Scientist: We have a target and a starting antibody. The target is TcmI family type II polyketide cyclase, from a group of enzymes that help fold and close the rings of aromatic polyketides.

Target sequence: MHRTLIVAKMAPSETEAVAKIFADSDASDLPHLIGVRRRTLFRFHELYFHLVEADQDITPDLYKARSHPLYAEINTRLAEHIRPYDPAWREPKDAMAQPFYTWENDHA

Starting antibody, heavy and light variable domains: VH: EVKLVESGGGLGQPGGSLRLSCATSGFKFRVAMMNWARQPPGKALEWLGFIEQGVFSTTTEYSASVKGRFTISRDNSQGILYLQMNTLRAEDSATYYCARQNQNGFDYWGQGTSVTVSS VL: DVLMTQTPLSLPVSLGDQASISCRFSQSLSPSTIKYLLEWYLQKSGQSPKLLIYKASNRASGVPDRFSGSGSGTDFTLKISRVEAEDLGVYYCFQRAQYPFTFGGGTKLEIK

Computed backbone of the complex, before any changes:
């Protein structure tokens, strides 16, 4: 299972709107085009965390999907609520957290 | 009240240029997806392209019939959508519409502005 | 480009008739993609287009319940259960599932 963690800014009052935007998008083909198995959204104060779990690294298919109408739709709707953590960020990769430690229980 | 009003139509010459405007009010223009479409006299509607603002960048898409000749842009401070029409052809003669897009489709359309390109 | 074929091109009716308009795609797109990004528009004479149906089957705000949309795969249908004078005009199907976005060729609903 591959994990991608996307970090951004979102005011605490925006959680219901953002959840609805993803619910609408997740009812479409878009998660299948990117290869999403599970999506979990977290808020901590004004920080937004977006955990994507998939069978493989989603980055190639995510970047291919950026030219798809379904991506344009959710990306535009999210732009009202989600802001880059750093205003110098220009693309989705800039928002992806880098893993630096992983542990698994091999006896499970 | 959502309003879209096109202007700038008129007579153009082959190889020339024309710039159409779509003045908007009653909604948050900066984050709206905006489209251009046209309709030659007595013919079907044709989608031309859109402009949208994503989390990181602005993007556009165009139909094959106008790509490389037409440019969609907008002025977020004034709430105006533009269509720059270069290298005009006789087949560009049409009524041009702007439309707002939401997740359910093109929910508001302007009244249209007529473009005639002399042959 | 996705070619959308509408039939019939002209549909003469009497007021009160049932009307049925077909939209067929030139190629198969994902059923869930089409379903969410197929619309029907009505353009009355001298007017701008107006959204009637979105997501293949949902009526837009203010659209009477005599309008219904259905279909799957490459074949979609708009039905009007009892045609009224205000329903006359040209109907377009429209897809936003693949660039470039495309309209059908239109169906003119007119009085016999």
């Amino acid at each position: 299972m591959h994990r991608t963690l996307i970090v951004a800014k979102m005011a605490p009052s925006e959680t219901e709107a953002v959840a609805k935007i993803f619910a609408d998008s997740d009812a479409s083909d878009l998660p299948h085009l990117i290869g999403v198995r599970r999506r979990t959204l977290f808020r901590f104060h004004e920080l937004y965390f977006h955990l994507v779990e998939a069978d493989q690294d989603i980055t190639p298919d995510l970047y291919k999907a950026r030219s798809h109408p379904l991506y344009a739709e959710i990306n535009t709707r999210l732009a009202e609520h989600i802001r880059p953590y750093d205003p110098a960020w220009r693309e989705p990769k800039d928002a992806m957290a880098q893993p630096f430690y992983t542990w698994e229980n091999d006896h499970a | 009240e959502v309003k879209l009003v096109e202007s700038g139509g008129g007579l153009g010459q082959p190889g020339g240029s024309l710039r159409l405007s779509c003045a908007t009010s009653g909604f948050k223009f900066r984050v709206a997806m905006m489209n251009w479409a046209r309709q030659p006299p007595g013919k079907a509607l044709e989608w031309l392209g859109f402009i949208e603002q994503g989390v990181f960048s602005t993007t556009t898409e165009y139909s094959a019939s106008v790509k490389g000749r037409f440019t969609i842009s907008r002025d977020n401070s004034q709430g105006i959508l533009y269509l720059q029409m270069n290298t005009l052809r006789a087949e560009d003669s049409a009524t041009y519409y702007c439309a707002r897009q939401n997740q359910n489709g093109f929910d508001y359309w302007g009244q249209g502005t007529s473009v005639t390109v002399s042959s | 480009d996705v070619l959308m074929t509408q039939t019939p091109l002209s549909l003469p009716v009497s007021l009160g008739d049932q009307a049925s308009i077909s939209c067929r795609f030139s190629q198969s797109l994902s059923p869930s993609t089409i379903k969410y990004l197929l619309e029907w528009y009505l353009q009355k004479s001298g007017q701008s287009p107006k959204l009637l149906i979105y997501k293949a089957s949902n009526r837009a705000s203010g659209v009477p319940d005599r309008f219904s949309g259905s279909g799957s795969g490459t074949d979609f249908t708009l039905k009007i259960s009892r045609v009224e004078a205000e329903d006359l005009g040209v109907y377009y199907c429209f897809q936003r599932a693949q660039y470039p976005f495309t309209f059908g060729g239109g169906t003119k609903l007119e009085i016999k």

Where does the antibody sit?

Colleague: On a mostly helical face running from D24 to D29 and from R66 to E80, plus a loop region from I82 to P92 and nearby A95. It mixes acidic residues (D24, D29, E73, E80), basic ones (R66, R77, R90) and greasier patches around L70 and W89. The heavy chain covers T76, E80 and the W89 region; the light chain covers D29, L70 and P69. Antibody positions are counted straight along each chain. Every structure and every binding effect we discuss is computed, not measured.

Scientist: The first mutant carries three substitutions: heavy G to Y at position 54, heavy F to S at position 56, and light S to T at position 30. How does it do?

Colleague: It is predicted to bind far more weakly, so the starting design remains the baseline. There, heavy F56 lies against P84, W89, R90, E91 and P92, G54 only brushes N75 and A79, and light S30 hydrogen-bonds to D29. The mutant has no reliable predicted placement. Small, polar serine probably can't replace the aromatic ring at 56, though the three changes aren't separated.

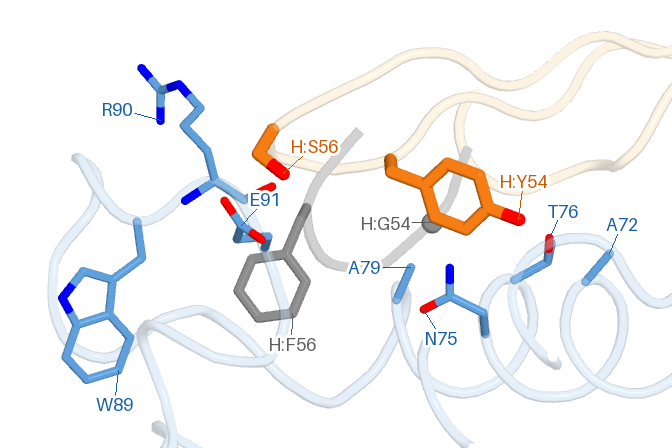
Close-up of heavy G to Y at position 54 and F to S at position 56, the mutant laid onto the earlier design's pose, with old side chains gray, new ones orange and target residues A72, N75, T76, A79, W89, R90 and E91 blue. These views use one predicted model apiece and draw its polar contacts as dashes; the discussion ignores those that don't recur across predictions.

Scientist: Next, heavy V to I at position 31, light S to D at position 30, and light Q to E at position 98?

Colleague: Predicted affinity falls sharply, and the baseline stands. Heavy V31 rests on E80, light S30 bonds to D29, and light Q98 just grazes P69. The model can't settle the mutant on the target. An aspartate at light 30 would put a negative charge beside D29, a likely source of repulsion.

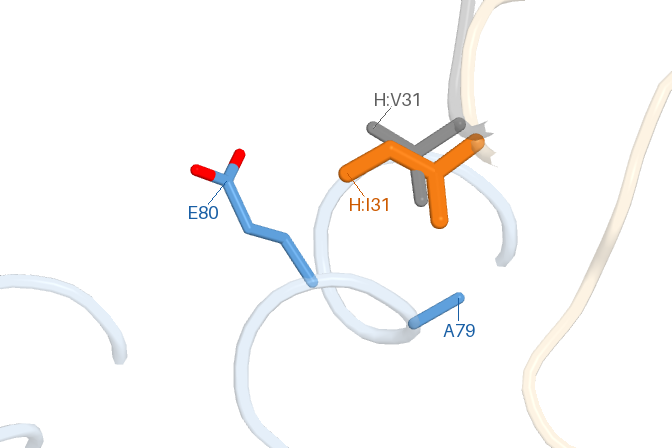
Close-up of heavy V to I at position 31, with target residues A79 and E80.

Scientist: What about heavy M to L at position 33 with heavy G to A at position 54?

Colleague: By the model, this mutant is much less likely to bind; the baseline is unchanged. M33 packs against T76, and G54 lightly touches N75 and A79. Both substitutions look mild, yet the predicted pose becomes unreliable. The contacts don't say why, or which change matters.

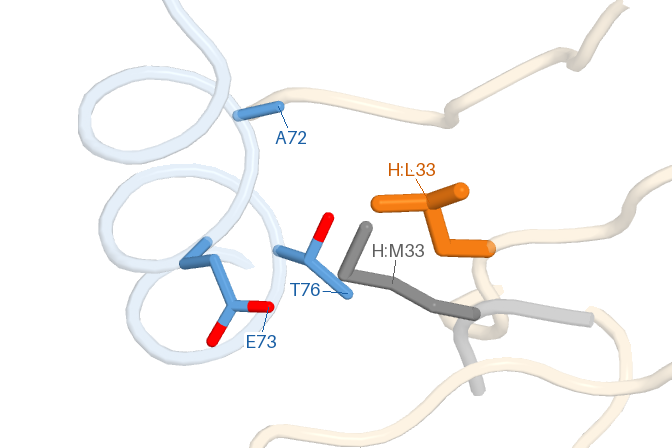
Close-up of heavy M to L at position 33, with target residues A72, E73 and T76.

Scientist: Then heavy Q to F at position 103, together with light S to P at position 30?

Colleague: That one is predicted to bind more weakly, though the drop is less severe, and the baseline stays. Heavy Q103 lies on R77, and light S30 holds D29. Neither contact can be read with confidence in the mutant. Proline lacks the hydroxyl that serine offers D29, which may contribute.

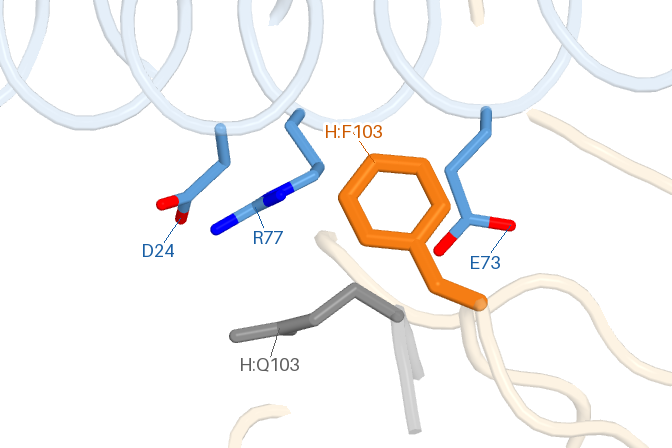
Close-up of heavy Q to F at position 103, with target residues D24, E73 and R77.

Scientist: Now heavy S to E at position 57 and heavy N to T at position 102?

Colleague: Predicted affinity rises, and this mutant becomes the new baseline. S57 had no steady contact; E57 forms a salt bridge with R66. Opposite charges probably help here. T102 gives up a faint touch on E73. Elsewhere, heavy M33 gains contact with A72, while V55 gains I82 and loses P84. The pair was tested together, so the credit isn't proven for either.

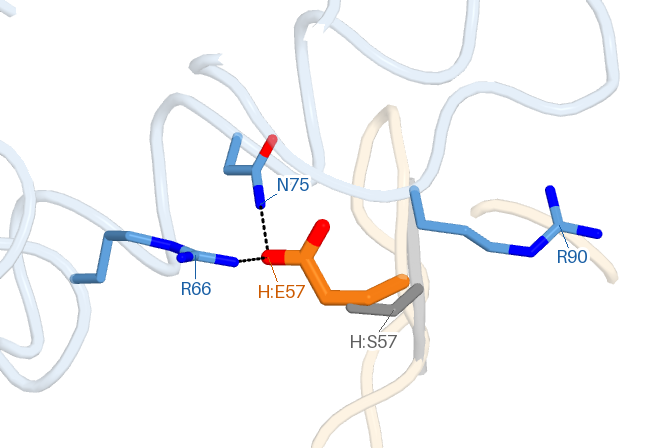
Close-up of heavy S to E at position 57, with target residues R66, N75 and R90.

Scientist: On that baseline, heavy Q to P at position 103, light I to L at position 34, and light Y to R at position 36?

Colleague: It is predicted to bind far more tightly, and all three substitutions carry forward. Light Y36 used its side chain to hydrogen-bond to the backbone of D24 and packed on S28 and L70. R36 keeps the D24 backbone bond and the S28 contact, loses L70, and adds a salt bridge with D24. That charge pairing is a plausible reason. P103 still packs on E73 and R77, and light 34 has no steady contact before or after. Heavy E52 also gains contact with A72. The shares of credit remain unknown.

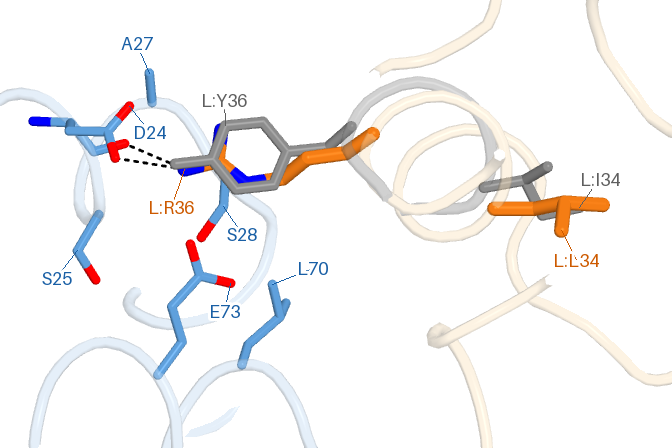
Close-up of light I to L at position 34 and Y to R at position 36, with target residues D24, S25, A27, S28, L70 and E73.

Scientist: How about heavy G to P at position 54, light T to R at position 33, and light Y to F at position 99?

Colleague: The model makes it much less likely to bind, so the baseline holds. Light T33 bonds to D29 through both backbone and side chain and packs on L70; Y99 covers S67, H68 and P69; heavy G54 only skims N75 and A79. No dependable pose emerges for the mutant. Arginine is much bulkier than threonine and may not fit at 33, even with D29 nearby.

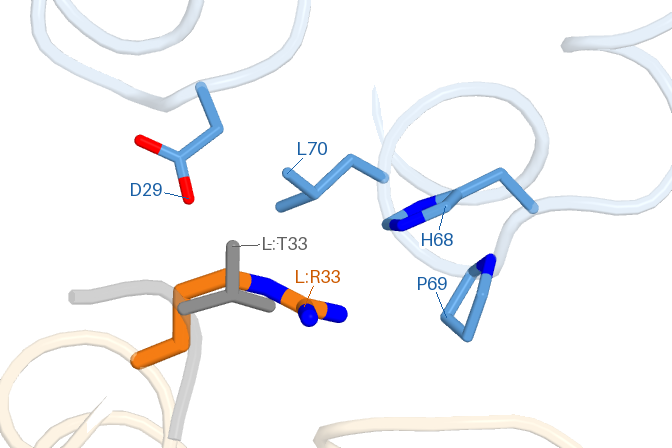
Close-up of light T to R at position 33, with target residues D29, H68, P69 and L70.

Scientist: And heavy E to Q at position 57 with light F to V at position 101?

Colleague: Predicted affinity falls, and the baseline is kept. E57 had its salt bridge with R66 and a hydrogen bond to N75; Q57 only grazes R66 and R90. Glutamine carries no charge, so losing the salt bridge is a likely cost. Light V101 also loses F101's contact with P69, and heavy M33 lets go of T76, while light R36 gains packing on D24.

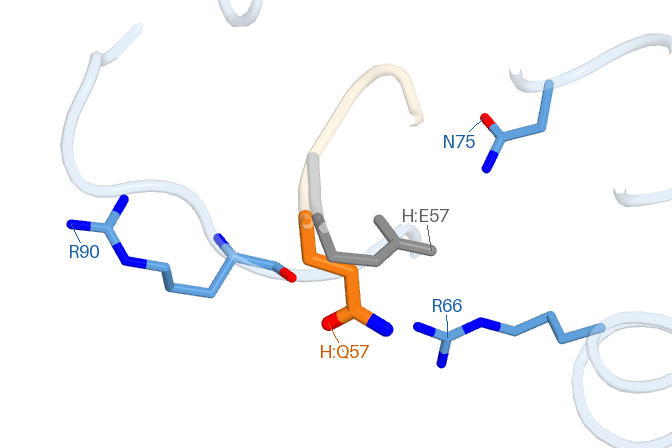
Close-up of heavy E to Q at position 57, with target residues R66, N75 and R90.

Scientist: What if arginine goes in twice, heavy G to R at position 54 and heavy F to R at position 56, with light L to N at position 37?

Colleague: This mutant is predicted to bind far more weakly; the baseline stays. F56 now reaches A95 as well as P84 through P92, G54 barely meets N75 and A79, and light L37 packs on L70. The new contacts can't be placed reliably. A positive charge at 56 would sit near R90, probably a poor exchange for an aromatic ring.

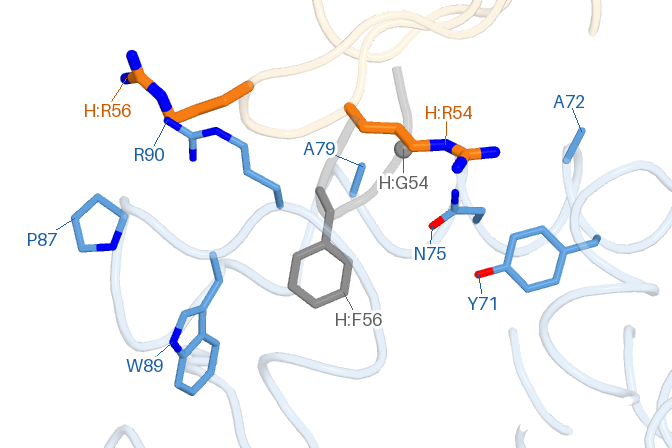
Close-up of heavy G to R at position 54 and F to R at position 56, the mutant laid onto the earlier design's pose, with target residues Y71, A72, N75, A79, P87, W89 and R90.

Scientist: Heavy F to T at position 56, plus light Y to E at position 99?

Colleague: A steep fall in predicted affinity, with no change of baseline. Two aromatic side chains go at once: F56 from the W89 region and Y99 from S67, H68 and P69. The model loses a trustworthy binding pose. Neither replacement has a ring to cover those surfaces, which may explain the loss.

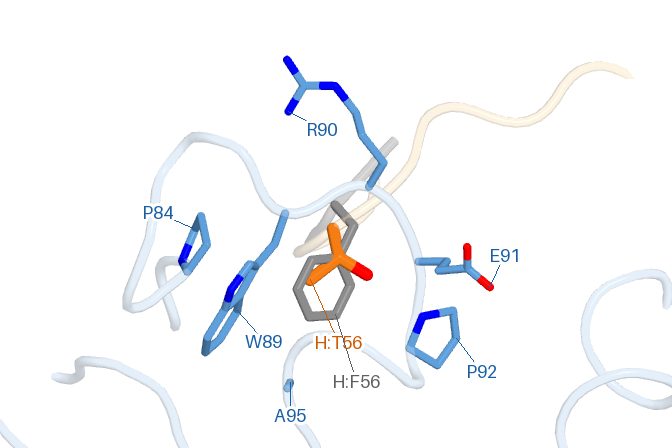
Close-up of heavy F to T at position 56, with target residues P84, W89, R90, E91, P92 and A95.

Scientist: Next, heavy K to R at position 28, light S to G at position 30, and light Y to L at position 99?

Colleague: It is far less likely to bind, by the model, and the baseline remains. Heavy R28 keeps the salt bridge with E80 and packs on it too. Light G30, with no side chain to bond, merely nears D29, and L99 only skims S67 and P69. Light P31 and S32 pick up D29 contacts, but heavy M33 loses T76 and E52 loses A72. The weakened light-chain contacts are the likelier problem.

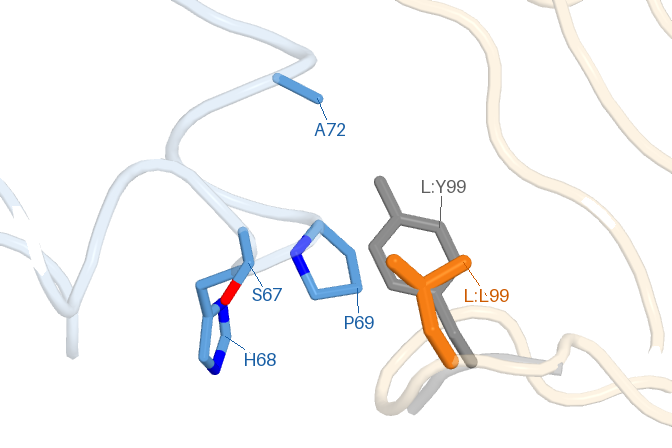
Close-up of light Y to L at position 99, with target residues S67, H68, P69 and A72.

Scientist: Heavy F to Y at position 56 with light L to N at position 37?

Colleague: Predicted to bind far more weakly, so nothing carries forward. Y56 retains every listed contact of F56, from P84 to A95. Light N37, however, hardly meets L70, probably because a polar side chain suits leucine poorly. Light R36 also loses its salt bridge with D24, while heavy F50 gains A72.

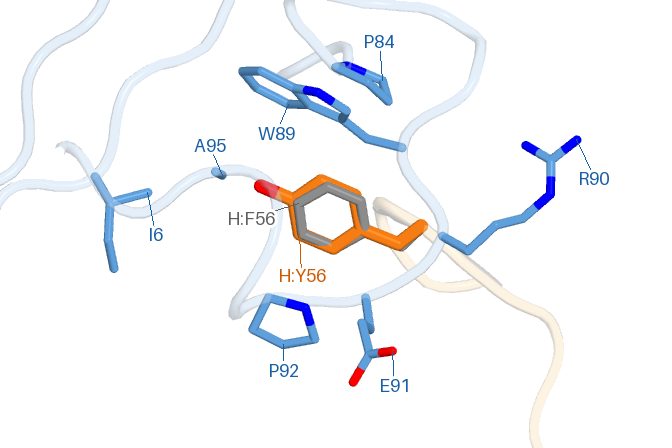
Close-up of heavy F to Y at position 56, with target residues I6, P84, W89, R90, E91, P92 and A95.

Scientist: Then heavy Q to S at position 53, heavy E to F at position 57, and light T to Y at position 33?

Colleague: Predicted affinity drops heavily, and the baseline survives. F57 packs on R66, Y71 and P92 but gives up the salt bridge with R66 and the bond to N75. Light Y33 keeps L70 yet loses both bonds to D29. S53 still has only faint contacts, with T76 and A79. Heavy F50 gains A72 and E52 bonds to N75, but F56 loses R90 and P92, and P103 loses E73. Extra packing at 57 apparently doesn't make up for the lost polar contacts.

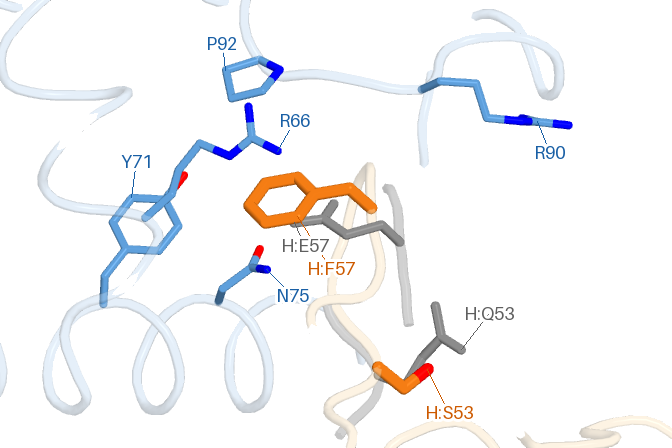
Close-up of heavy Q to S at position 53 and E to F at position 57, with target residues R66, Y71, N75, R90 and P92.

Scientist: Heavy M to F at position 33, heavy E to K at position 57, and light S to G at position 30?

Colleague: The model rates it much less likely to bind; the baseline is untouched. It puts at risk M33 on T76, E57 on R66 and N75, and light S30 on D29, and the mutant's own contacts are too uncertain to read. Lysine at 57 would face R66 with like charge, a probable penalty.

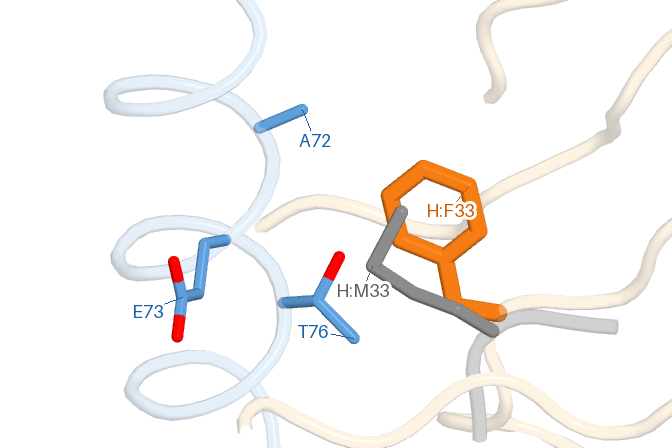
Close-up of heavy M to F at position 33, with target residues A72, E73 and T76.

Scientist: Three on the heavy chain: R to Y at position 30, M to I at position 33, and Q to Y at position 53?

Colleague: This mutant is predicted to bind more weakly, and the baseline stays. I33 still packs on T76. Y30 loses a faint touch on A79, and Y53 keeps only light contact with T76 and A79. P103 loses E73, though light R96 gains a salt bridge with it. These contacts don't clearly explain the fall.

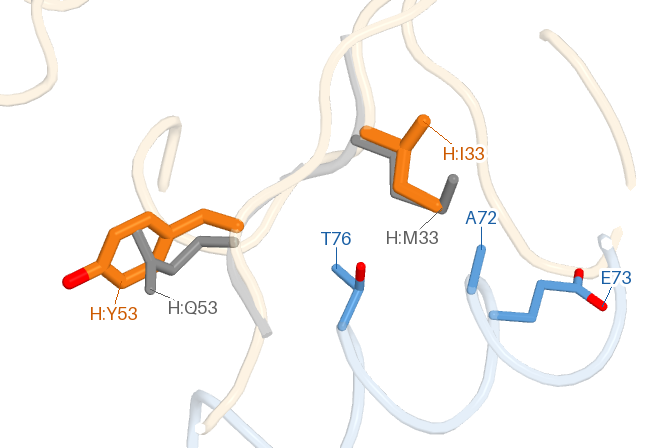
Close-up of heavy M to I at position 33 and Q to Y at position 53, with target residues A72, E73 and T76.

Scientist: Heavy chain again: E to L at position 52, T to S at position 58, and F to L at position 106?

Colleague: Predicted affinity rises, and the mutant becomes the baseline. E52 packed on A72 and hydrogen-bonded to T76; L52 packs on both instead. A nonpolar side chain probably suits A72 better. Positions 58 and 106 have no steady target contact before or after. Heavy Q53 gains a backbone hydrogen bond to T76 and light R36 packs on D24, while P103 loses E73. Position 52 is the obvious candidate, but it wasn't tested alone.

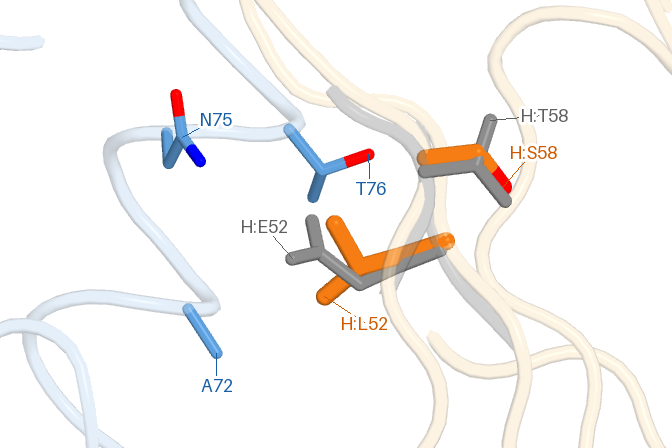
Close-up of heavy E to L at position 52 and T to S at position 58, with target residues A72, N75 and T76.

Scientist: Heavy Q to R at position 101, light S to G at position 32, and light F to V at position 101?

Colleague: It is predicted to bind far more weakly, leaving the baseline in place. Heavy R101 creates a salt bridge with E73 where Q101 had no steady contact. But light G32 loses the bond to D29, and light V101 loses P69. Light L37 gains E73, and R36 loses its packing on D24. One new charge pair seemingly can't cover those losses.

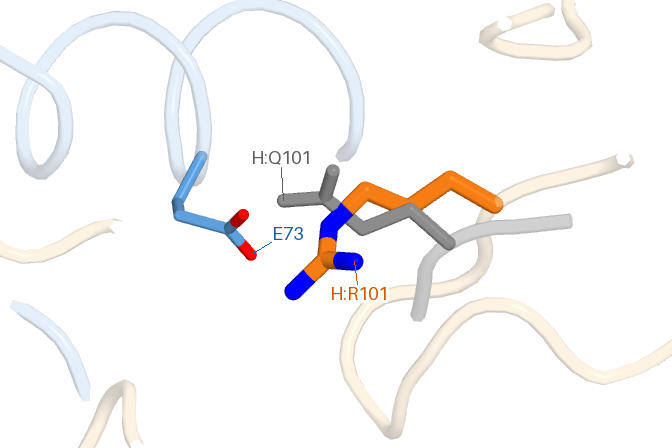
Close-up of heavy Q to R at position 101, with target residue E73.

Scientist: And heavy F to Y at position 56, light K to R at position 55, and light F to L at position 101?

Colleague: Predicted affinity falls sharply, and the baseline stands. Y56 keeps P84 through P92 but loses A95. Light R55 turns a faint touch on D24 into a salt bridge, while L101 loses P69. Leucine lacks the aromatic ring of F101, which may matter there.

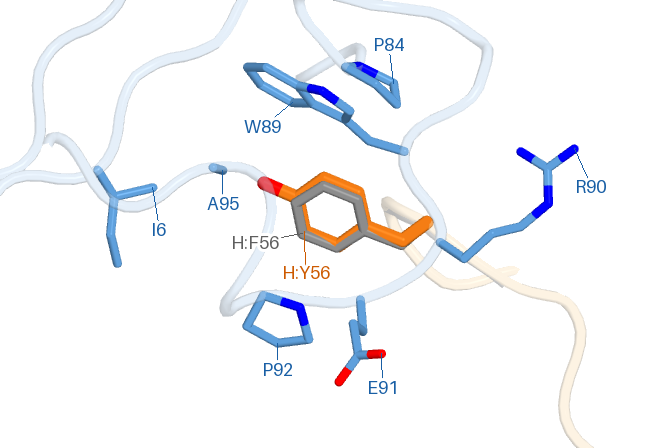
Close-up of heavy F to Y at position 56, with target residues I6, P84, W89, R90, E91, P92 and A95.

Scientist: So which design finishes on top?

Colleague: The one with L52, S58 and L106 added to the earlier gains. It is predicted to bind far more tightly than the starting antibody.

Final antibody, heavy and light variable domains: VH: EVKLVESGGGLGQPGGSLRLSCATSGFKFRVAMMNWARQPPGKALEWLGFILQGVFESTTEYSASVKGRFTISRDNSQGILYLQMNTLRAEDSATYYCARQTPNGLDYWGQGTSVTVSS VL: DVLMTQTPLSLPVSLGDQASISCRFSQSLSPSTLKRLLEWYLQKSGQSPKLLIYKASNRASGVPDRFSGSGSGTDFTLKISRVEAEDLGVYYCFQRAQYPFTFGGGTKLEIK

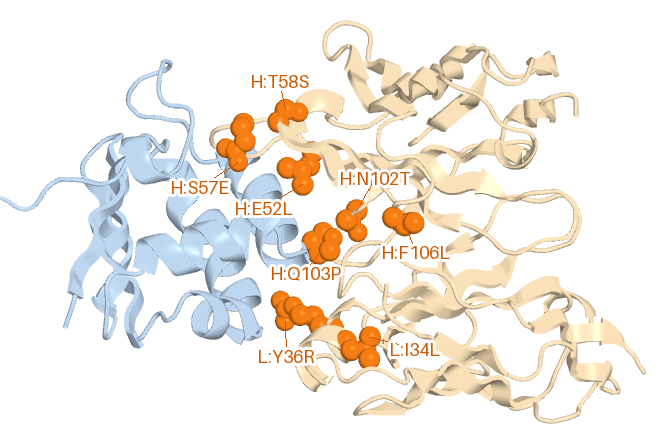
The whole final complex, target pale blue and antibody pale orange, with side chains that differ from the start as orange spheres.

Scientist: What does this target want from a binder?

Colleague: On the heavy chain, the predictions favor phenylalanine at 56 against the W89 region. Serine, threonine, arginine and tyrosine all appear in weaker mutants, though always with other changes, and tyrosine keeps most of the contacts. They favor glutamate at 57 to pair with R66; glutamine, phenylalanine and lysine all come with losses. Leucine at 52 looks suited to A72 and T76. Methionine at 33 and glycine at 54 are best left alone, although the reason is unclear.

On the light chain, the predictions favor small hydroxyl side chains at 30, 32 and 33 near D29, but threonine at 30 also sits in a losing mutant, so the hydroxyl alone isn't enough. Arginine at 36 suits D24, leucine at 37 suits L70, and aromatic residues at 99 and 101 suit the S67 to P69 stretch.

Avoid trading these contacts for a new salt bridge elsewhere: heavy R101 and light R55 each gain one in mutants that still fall sharply. Most substitutions were tested in groups, so these are leanings to test one at a time, not settled rules.